# Mutating a minibinder against a Nevskiales cytochrome c domain

The target is a cytochrome c domain-containing protein from Nevskiales.

Target sequence: MRSRIRSRRSRLIIGSWILLLAISPGANTIAQTPQGQVRNSVNPNRVIYTPTNGQTIYLDRCALCHQPDGKGKTDGSNGFPPLTGLSEWMSLREGQLYVAHAIIYGPYWGDVLVGDQYYFGMMPRFGPRFTNEQIVAVIRYVAEELNTPLPGYKPITVQLVEEARRLPDTMDAVREERSMLPFR

Starting binder sequence: MKKDIDKLAEQVQDVLDEIFDIIDENPDASDYLKEAKKKLKKQFKKIKDLKKDIDKIKDEKKINRYDAAFLDILEDYLEMLEDFYEDEIKKLLQ

Predicted starting complex, target first:
């Protein structure tokens, strides 16, 4: 039995990719999103990071700024807000939707108020490089391990992350979505 | 002025994208140390160039205090990224 699979597999992958691009809805069937502003869509060429465990993703990609315990930094002009104190938001559809959209978009903040502390900074955009499953996993870790879920809490779904990717792809939208949530 | 600040913020996101691409492609830097190090040095130079661009904008006489404060925050953020990724790579290389 000969091992010819490696050569045939490479050709099939290339061929499939070309065909998908040729049939893409972006060619004829949808309103075009400006390419330079697309943060809401997964970029297949950037989906390299494969872990699916929420704690692993958090420690690898979030904990530098938000700290391993999620308490953030509470002093200095470029502090990072806590990811604790989110139990109420995580019990709300709109709270989960906002948190998913913030991870996807990578907002830059002039003045984010949490309690009595203002936070200023910039968050990396993860929408192009994270799958919906990875975003679900890290949000669940935050909601269930860095917070205590309230009665009636339901874990975020892949469908809600898909909805977040359809929200307006702008900083103004992310800011407005946050403004509609209960004060924390 | 707002357009220049938005462009800088976007350029920072582009640098972050490239740094994450390098880290994601090289989960064990011991296997690809020379090439990964070269690519990361290129990104660190872009961070230094962005800090110079911020300084140039801050020297303009018509910048308002809110834009100046945001540029200070962006510069501090770039410095944090430079220190973190440089130190993280040093750990992987040693």
């Amino acid at each position: 039995m000969r091992s010819r699979i490696r050569s045939r597999r490479s050709r099939l992958i290339i061929g499939s990719w070309i065909l998908l691009l040729a049939i893409s809805p972006g060619a004829n069937t949808i309103a075009q999103t400006p390419q330079g502003q697309v943060r809401n869509s997964v970029n297949p060429n950037r989906v390299i990071y494969t872990p699916t465990n929420g704690q692993t993703i958090y420690l690898d990609r979030c904990a530098l700024c938000h700290q391993p315990d999620g308490k953030g930094k509470t002093d200095g002009s470029n502090g990072f807000p806590p990811l604790t104190g989110l139990s109420e938001w995580m019990s709300l559809r709109e709270g989960q939707l906002y948190v998913a959209h913030a991870i996807i978009y990578g907002p830059y903040w002039g003045d984010v108020l949490v309690g009595d502390q203002y936070y200023f900074g910039m968050m990396p955009r993860f929408g192009p490089r994270f799958t919906n499953e990875q975003i679900v996993a890290v949000i669940r870790y935050v909601a269930e391990e860095l917070n205590t879920p309230l009665p009636g809490y339901k874990p975020i779904t892949v469908q809600l992350v898909e909805e977040a990717r359809r929200l307006p792809d702008t900083m103004d939208a992310v800011r407005e979505e946050r403004s509609m949530l209960p004060f924390r | 002025m707002k357009k220049d600040i938005d462009k800088l913020a976007e350029q920072v996101q582009d640098v972050l994208d490239e740094i994450f691409d390098i880290i994601d492609e090289n989960p064990d830097a011991s296997d690809y140390l020379k090439e990964a190090k070269k690519k990361l040095k290129k990104q660190f130079k872009k961070i230094k160039d962005l800090k110079k661009d911020i300084d140039k904008i801050k020297d303009e006489k018509k910048i308002n205090r809110y834009d100046a404060a945001f540029l200070d925050i962006l510069e501090d953020y770039l410095e944090m990224l430079e220190d973190f990724y440089e130190d993280e790579i040093k750990k992987l290389l040693q």

All structures and effects described here come from computational prediction rather than measurement, and real binding may differ.

Trial 1. D6K/Q13N/D76N gives a large predicted loss against the starting design, and the variant cannot be placed reliably on the target. In the starting binder, D6 hydrogen bonds to the target's Y108, while Q13, also on helix 1, hydrogen bonds to the target backbone at G106, M123 and R125. D76, on helix 3, only grazes the target's N78. Asparagine at 13 may be too short to reach glutamine's partners and too polar to compensate with hydrophobic contact, but the three mutations cannot be judged separately here.

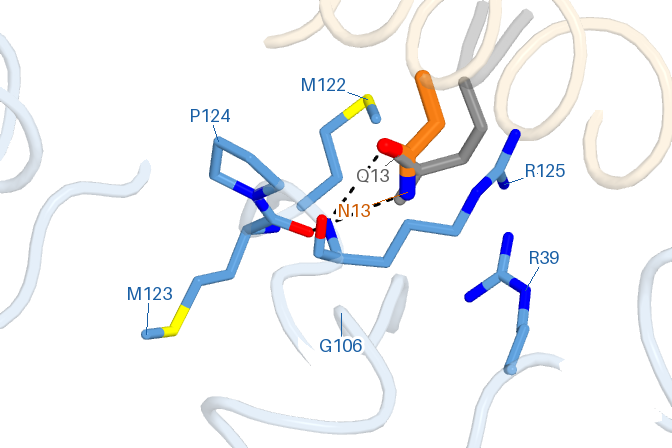
Q13N beside the target's G106 and M122 to R125, with the old side chain in gray, the new one in orange and target residues in blue. The close-ups each come from a single predicted structure, whose polar contacts are dashed; the text goes by what most predictions agree on, which may be fewer bonds.

Trial 2. With D17L, computed binding goes up. The aspartate, on helix 1, forms salt bridges with the target's R46, R125 and R129. Leucine gives these up and rests against P124, R125, F126 and R129. Although arginines surround the site, the proline and phenylalanine offer a nonpolar surface, and covering it is probably worth more than the charge pairs. This design becomes the running best.

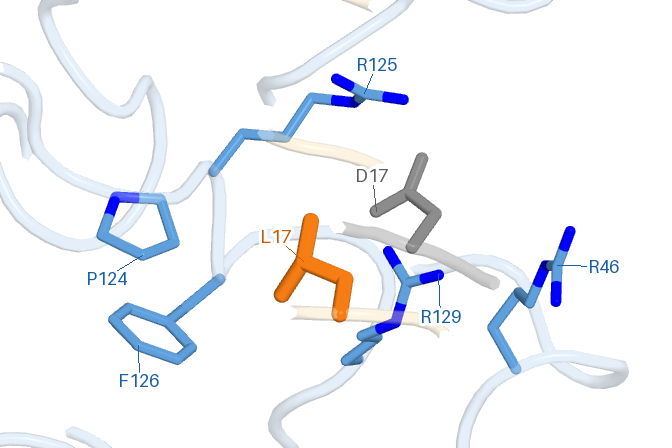
D17L with the target's R46, P124, R125, F126 and R129.

Trial 3. D72G leaves predicted affinity about where it was. Neither the aspartate nor the glycine at this helix 3 position makes lasting contact with the target, so the interface has little to gain or lose. The running best keeps D72.

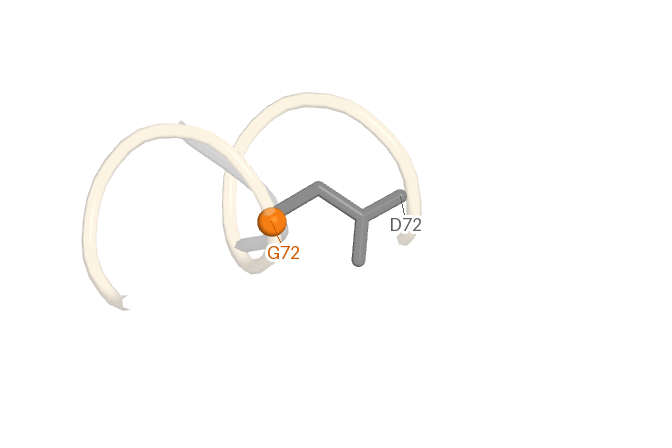
D72G, with the old binder laid onto the new pose and no target residue near enough to draw.

Trial 4. A9Y/D24K/I73F is expected to reduce affinity sharply, and no dependable binding arrangement emerges. In the running best, the binder's A9 sits against the target's Y108, D24 forms a salt bridge with the target's R61, and I73 touches its F120 and G121. Tyrosine could crowd the space that alanine occupies, and lysine puts a positive charge where it may be repelled by R61. Neither explanation is tested alone, and the set is dropped.

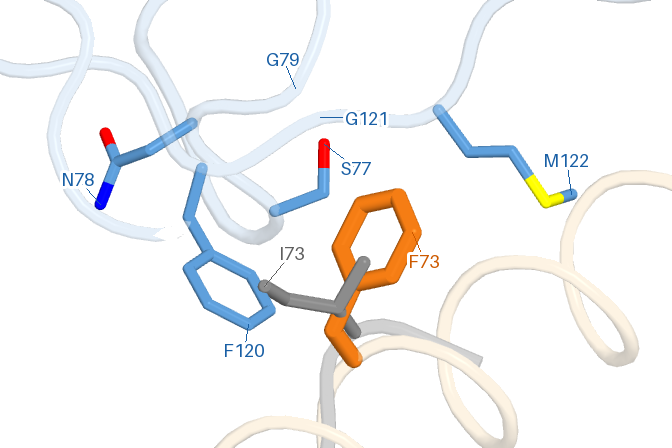
I73F with the target's S77 to G79 and F120 to M122.

Trial 5. For D76Y, computed binding is essentially unchanged. Where the aspartate only brushes the target's N78, the tyrosine lies along its loop at D75, N78, G79 and F80. Meanwhile, the binder's I73 loses its backbone hydrogen bond to N78, and its M80 loses contact with the target's C65. The gains and losses may cancel, and the mutation is not kept.

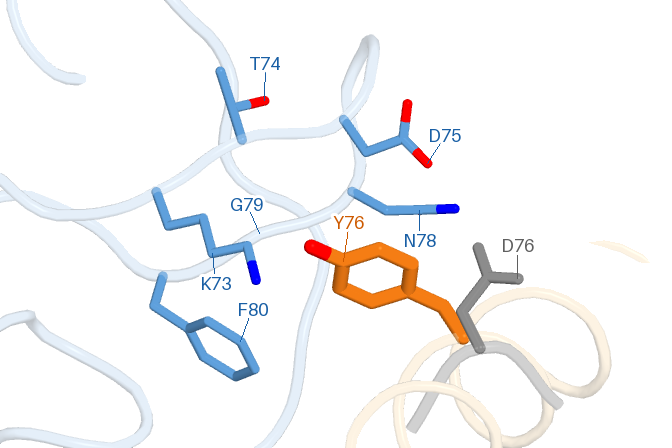
D76Y with the target's K73 to D75 and N78 to F80.

Trial 6. Predicted affinity decreases steeply with L16A/F20Y/F84Y. The binder's L16 touches the target's L64, whereas alanine has no steady partner. Tyrosine at 20 stays against the target's R61 and adds F126, and tyrosine at 84 stays against L64. The binder shifts, losing the salt bridge between its E10 and the target's R39. A gap left by the missing leucine is a plausible cause, though the two new hydroxyl groups could contribute. The running best stands.

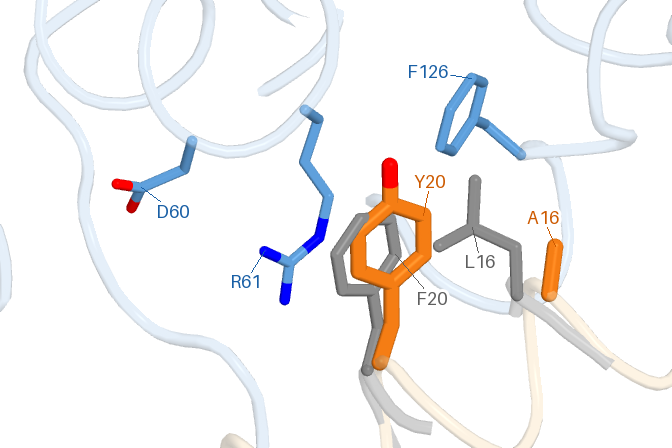
F20Y and L16A with the target's D60, R61 and F126, the old binder laid onto the new pose.

Trial 7. L16Y brings a predicted loss. The tyrosine hydrogen bonds to the backbone of the target's R61 and touches P124, but it gives up leucine's contact with L64. The binder moves, and the backbone hydrogen bond from its I73 to the target's N78 disappears. Together with the previous trial, this suggests that the site suits a medium-sized hydrophobic side chain, so L16 stays.

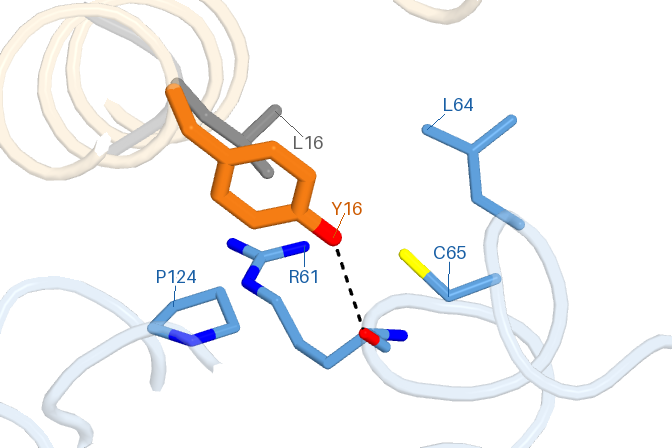
L16Y with the target's R61, L64, C65 and P124.

Trial 8. F70Y/Y77F/F84Y is expected to make little difference to affinity. Each mutation adds or removes a hydroxyl on an aromatic ring in helix 3. Position 70 keeps the target's W109 and exchanges Y108 for F120, position 77 remains against F80 and M122, and position 84 remains against L64. The binder shifts, and its Q13 changes hydrogen bond partners. The rings seem to matter more than the hydroxyls, and F84Y now looks less likely to explain trial 6. None of these is carried forward.

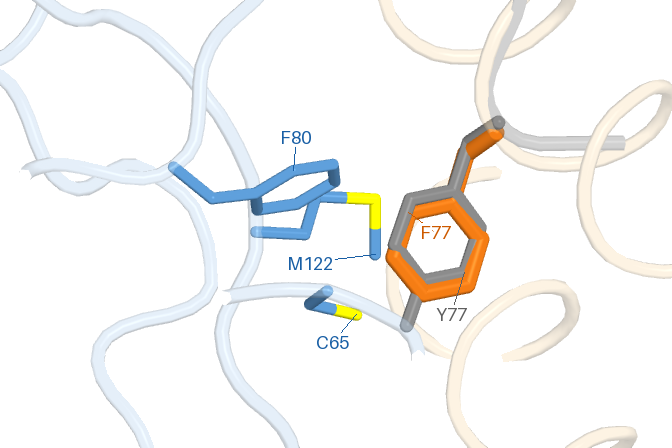
Y77F with the target's C65, F80 and M122, the old binder laid onto the new pose.

Trial 9. With D21W, computed binding goes down heavily, and the model finds no convincing placement for the binder. D21, on helix 1, forms salt bridges with the target's R46 and R129 and touches I48. Tryptophan removes the charge and adds a bulky ring, and either could be responsible. With the aspartate at 17 already gone, these arginines may depend more on D21, which is retained.

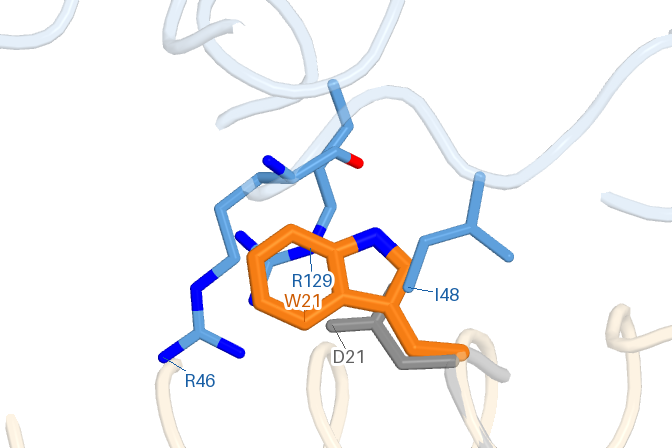
D21W with the target's R46, I48 and R129, the variant laid onto the earlier design's pose.

Trial 10. I73N produces no clear predicted gain or loss. Like isoleucine, asparagine touches the target's F120 and G121, but it hydrogen bonds to the backbone of F120, and the bond to N78 is gone. The binder shifts, moving its L16 from the target's L64 to P124. The new hydrogen bond may offset the smaller nonpolar surface. The running best is unchanged.

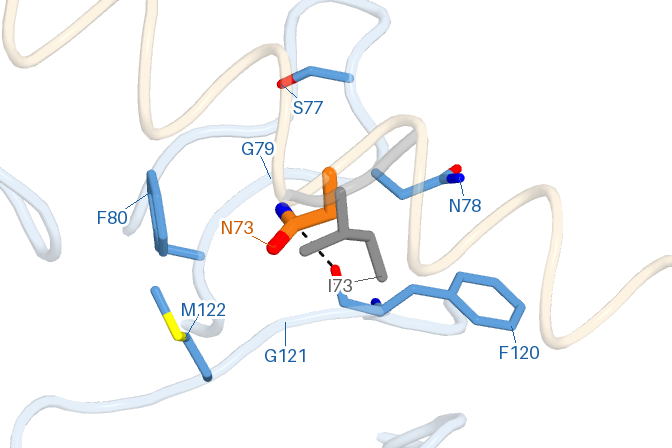
I73N with the target's S77 to F80 and F120 to M122, the old binder laid onto the new pose.

Trial 11. Predicted affinity holds level with D6I. In the running best, D6 only skims the target's Y108 and W109. Isoleucine settles against Y108, but the binder moves and its I73 loses the backbone hydrogen bond to the target's N78. A little extra contact near the start of helix 1 seems to count for little, and the mutation is set aside.

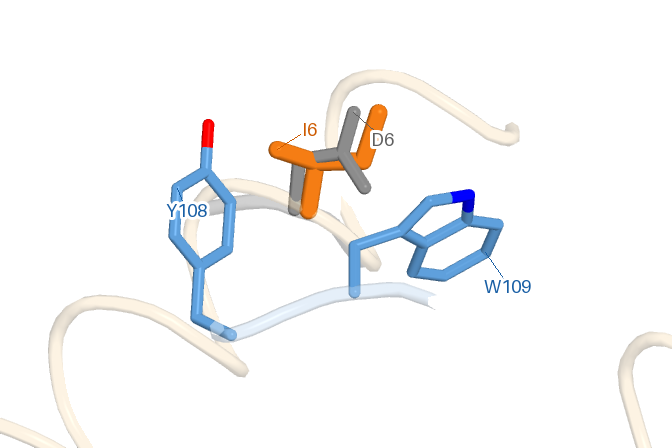
D6I with the target's Y108 and W109.

Trial 12. I73F, now on its own, is expected to enhance affinity. Isoleucine touches the target's F120 and G121, while phenylalanine reaches G79, F80, F120 and M122. The larger ring appears to fill a hydrophobic space between two stretches of target loop that neither isoleucine nor asparagine spans. The binder's E10 also gains a hydrogen bond to the target's Y108. This points to A9Y, D24K or both as the likely trouble in trial 4. I73F joins D17L in the running best.

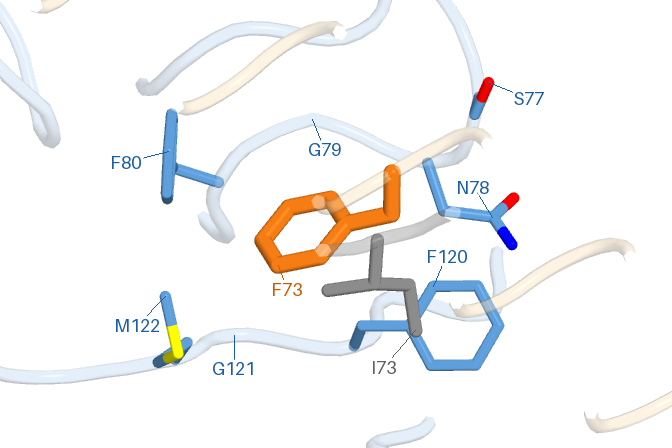
I73F with the target's S77 to F80 and F120 to M122.

Trial 13. D6K alone leaves computed binding much the same. The aspartate now lies against the target's Y108, whereas lysine lies against W109, which the binder's M1 also reaches. The hydrogen bond from the binder's E10 to Y108 is lost. Position 6 appears to accept negative, positive and nonpolar side chains, making Q13N or D76N a likelier source of the predicted loss in trial 1. D6 stays.

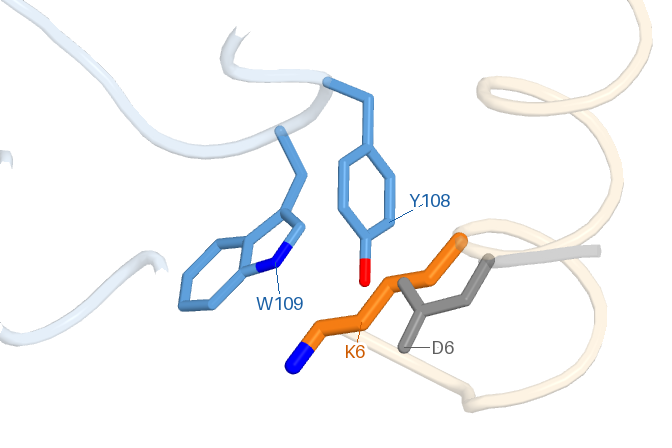
D6K with the target's Y108 and W109.

Trial 14. F20W has no appreciable effect on predicted affinity. Tryptophan keeps phenylalanine's contacts with the target's R61 and F126 and extends to P124. However, the binder's L17 loses F126, and its E10 loses a salt bridge to the target's R125. The bigger ring may simply take over surface from its neighbor, and it is not adopted.

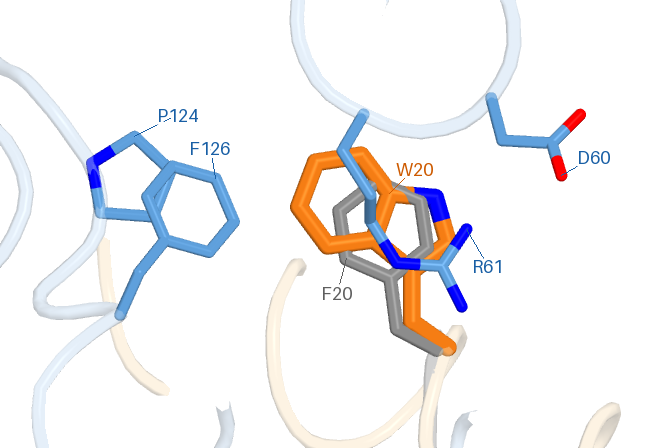
F20W with the target's D60, R61, P124 and F126.

Trial 15. Q13L/F70R/L74I yields a predicted gain. Leucine at 13 trades glutamine's hydrogen bonds for contact with the target's Y108, M122, M123 and P124. Position 70 moves from the target's Y108 and F120 to W109 and F120, where arginine could pair its positive charge with the aromatic rings. Position 74 moves from M122 to W109, and the binder's D6 and A9 also engage that tryptophan. Closer hydrophobic contact across this patch may explain the result, although no single mutation can be credited. All three are kept.

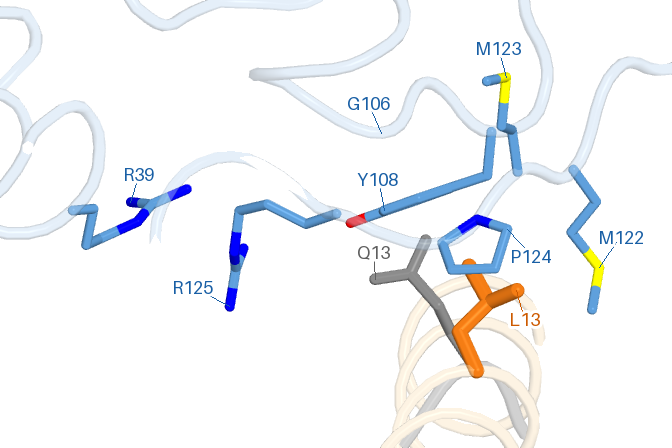
Q13L with the target's R39, G106, Y108 and M122 to R125.

The best design overall carries Q13L/D17L/F70R/I73F/L74I. Its interface is modelled with confidence, and its predicted binding is far stronger than that of the starting design.

Final binder sequence: MKKDIDKLAEQVLDVLLEIFDIIDENPDASDYLKEAKKKLKKQFKKIKDLKKDIDKIKDEKKINRYDAARLDFIEDYLEMLEDFYEDEIKKLLQ

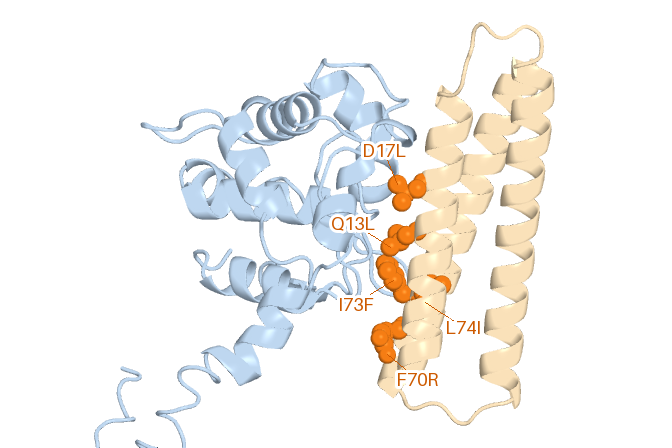
The final complex, with the target in pale blue, the binder in pale orange and the side chains that differ from the start as orange spheres.

The predictions favor a hydrophobic center built from binder helices 1 and 3. On helix 1, that means leucines at 16 and 17 and an aromatic ring at 20, covering the target around P124 and F126. Leucine at 13 extends this surface toward the target's Y108 and M122, though it is tested only alongside R70 and I74, which meet the target's W109. On helix 3, phenylalanine at 73 is favored between the target's F80, F120 and M122, supported by an aromatic ring at 77, and by M80 and F84 against the target's L64.

At the edge, the predictions favor keeping the binder's D21 opposite the target's R46 and R129, and probably D24 opposite R61. They argue against tryptophan at 21 and tyrosine at 16. With less certainty, since these appear only in combinations, they also discourage alanine at 16, asparagine at 13, a bulky residue at 9 and a positive charge at 24. Binder positions 6, 72 and 76 tolerate the single mutations tried, with no predicted benefit.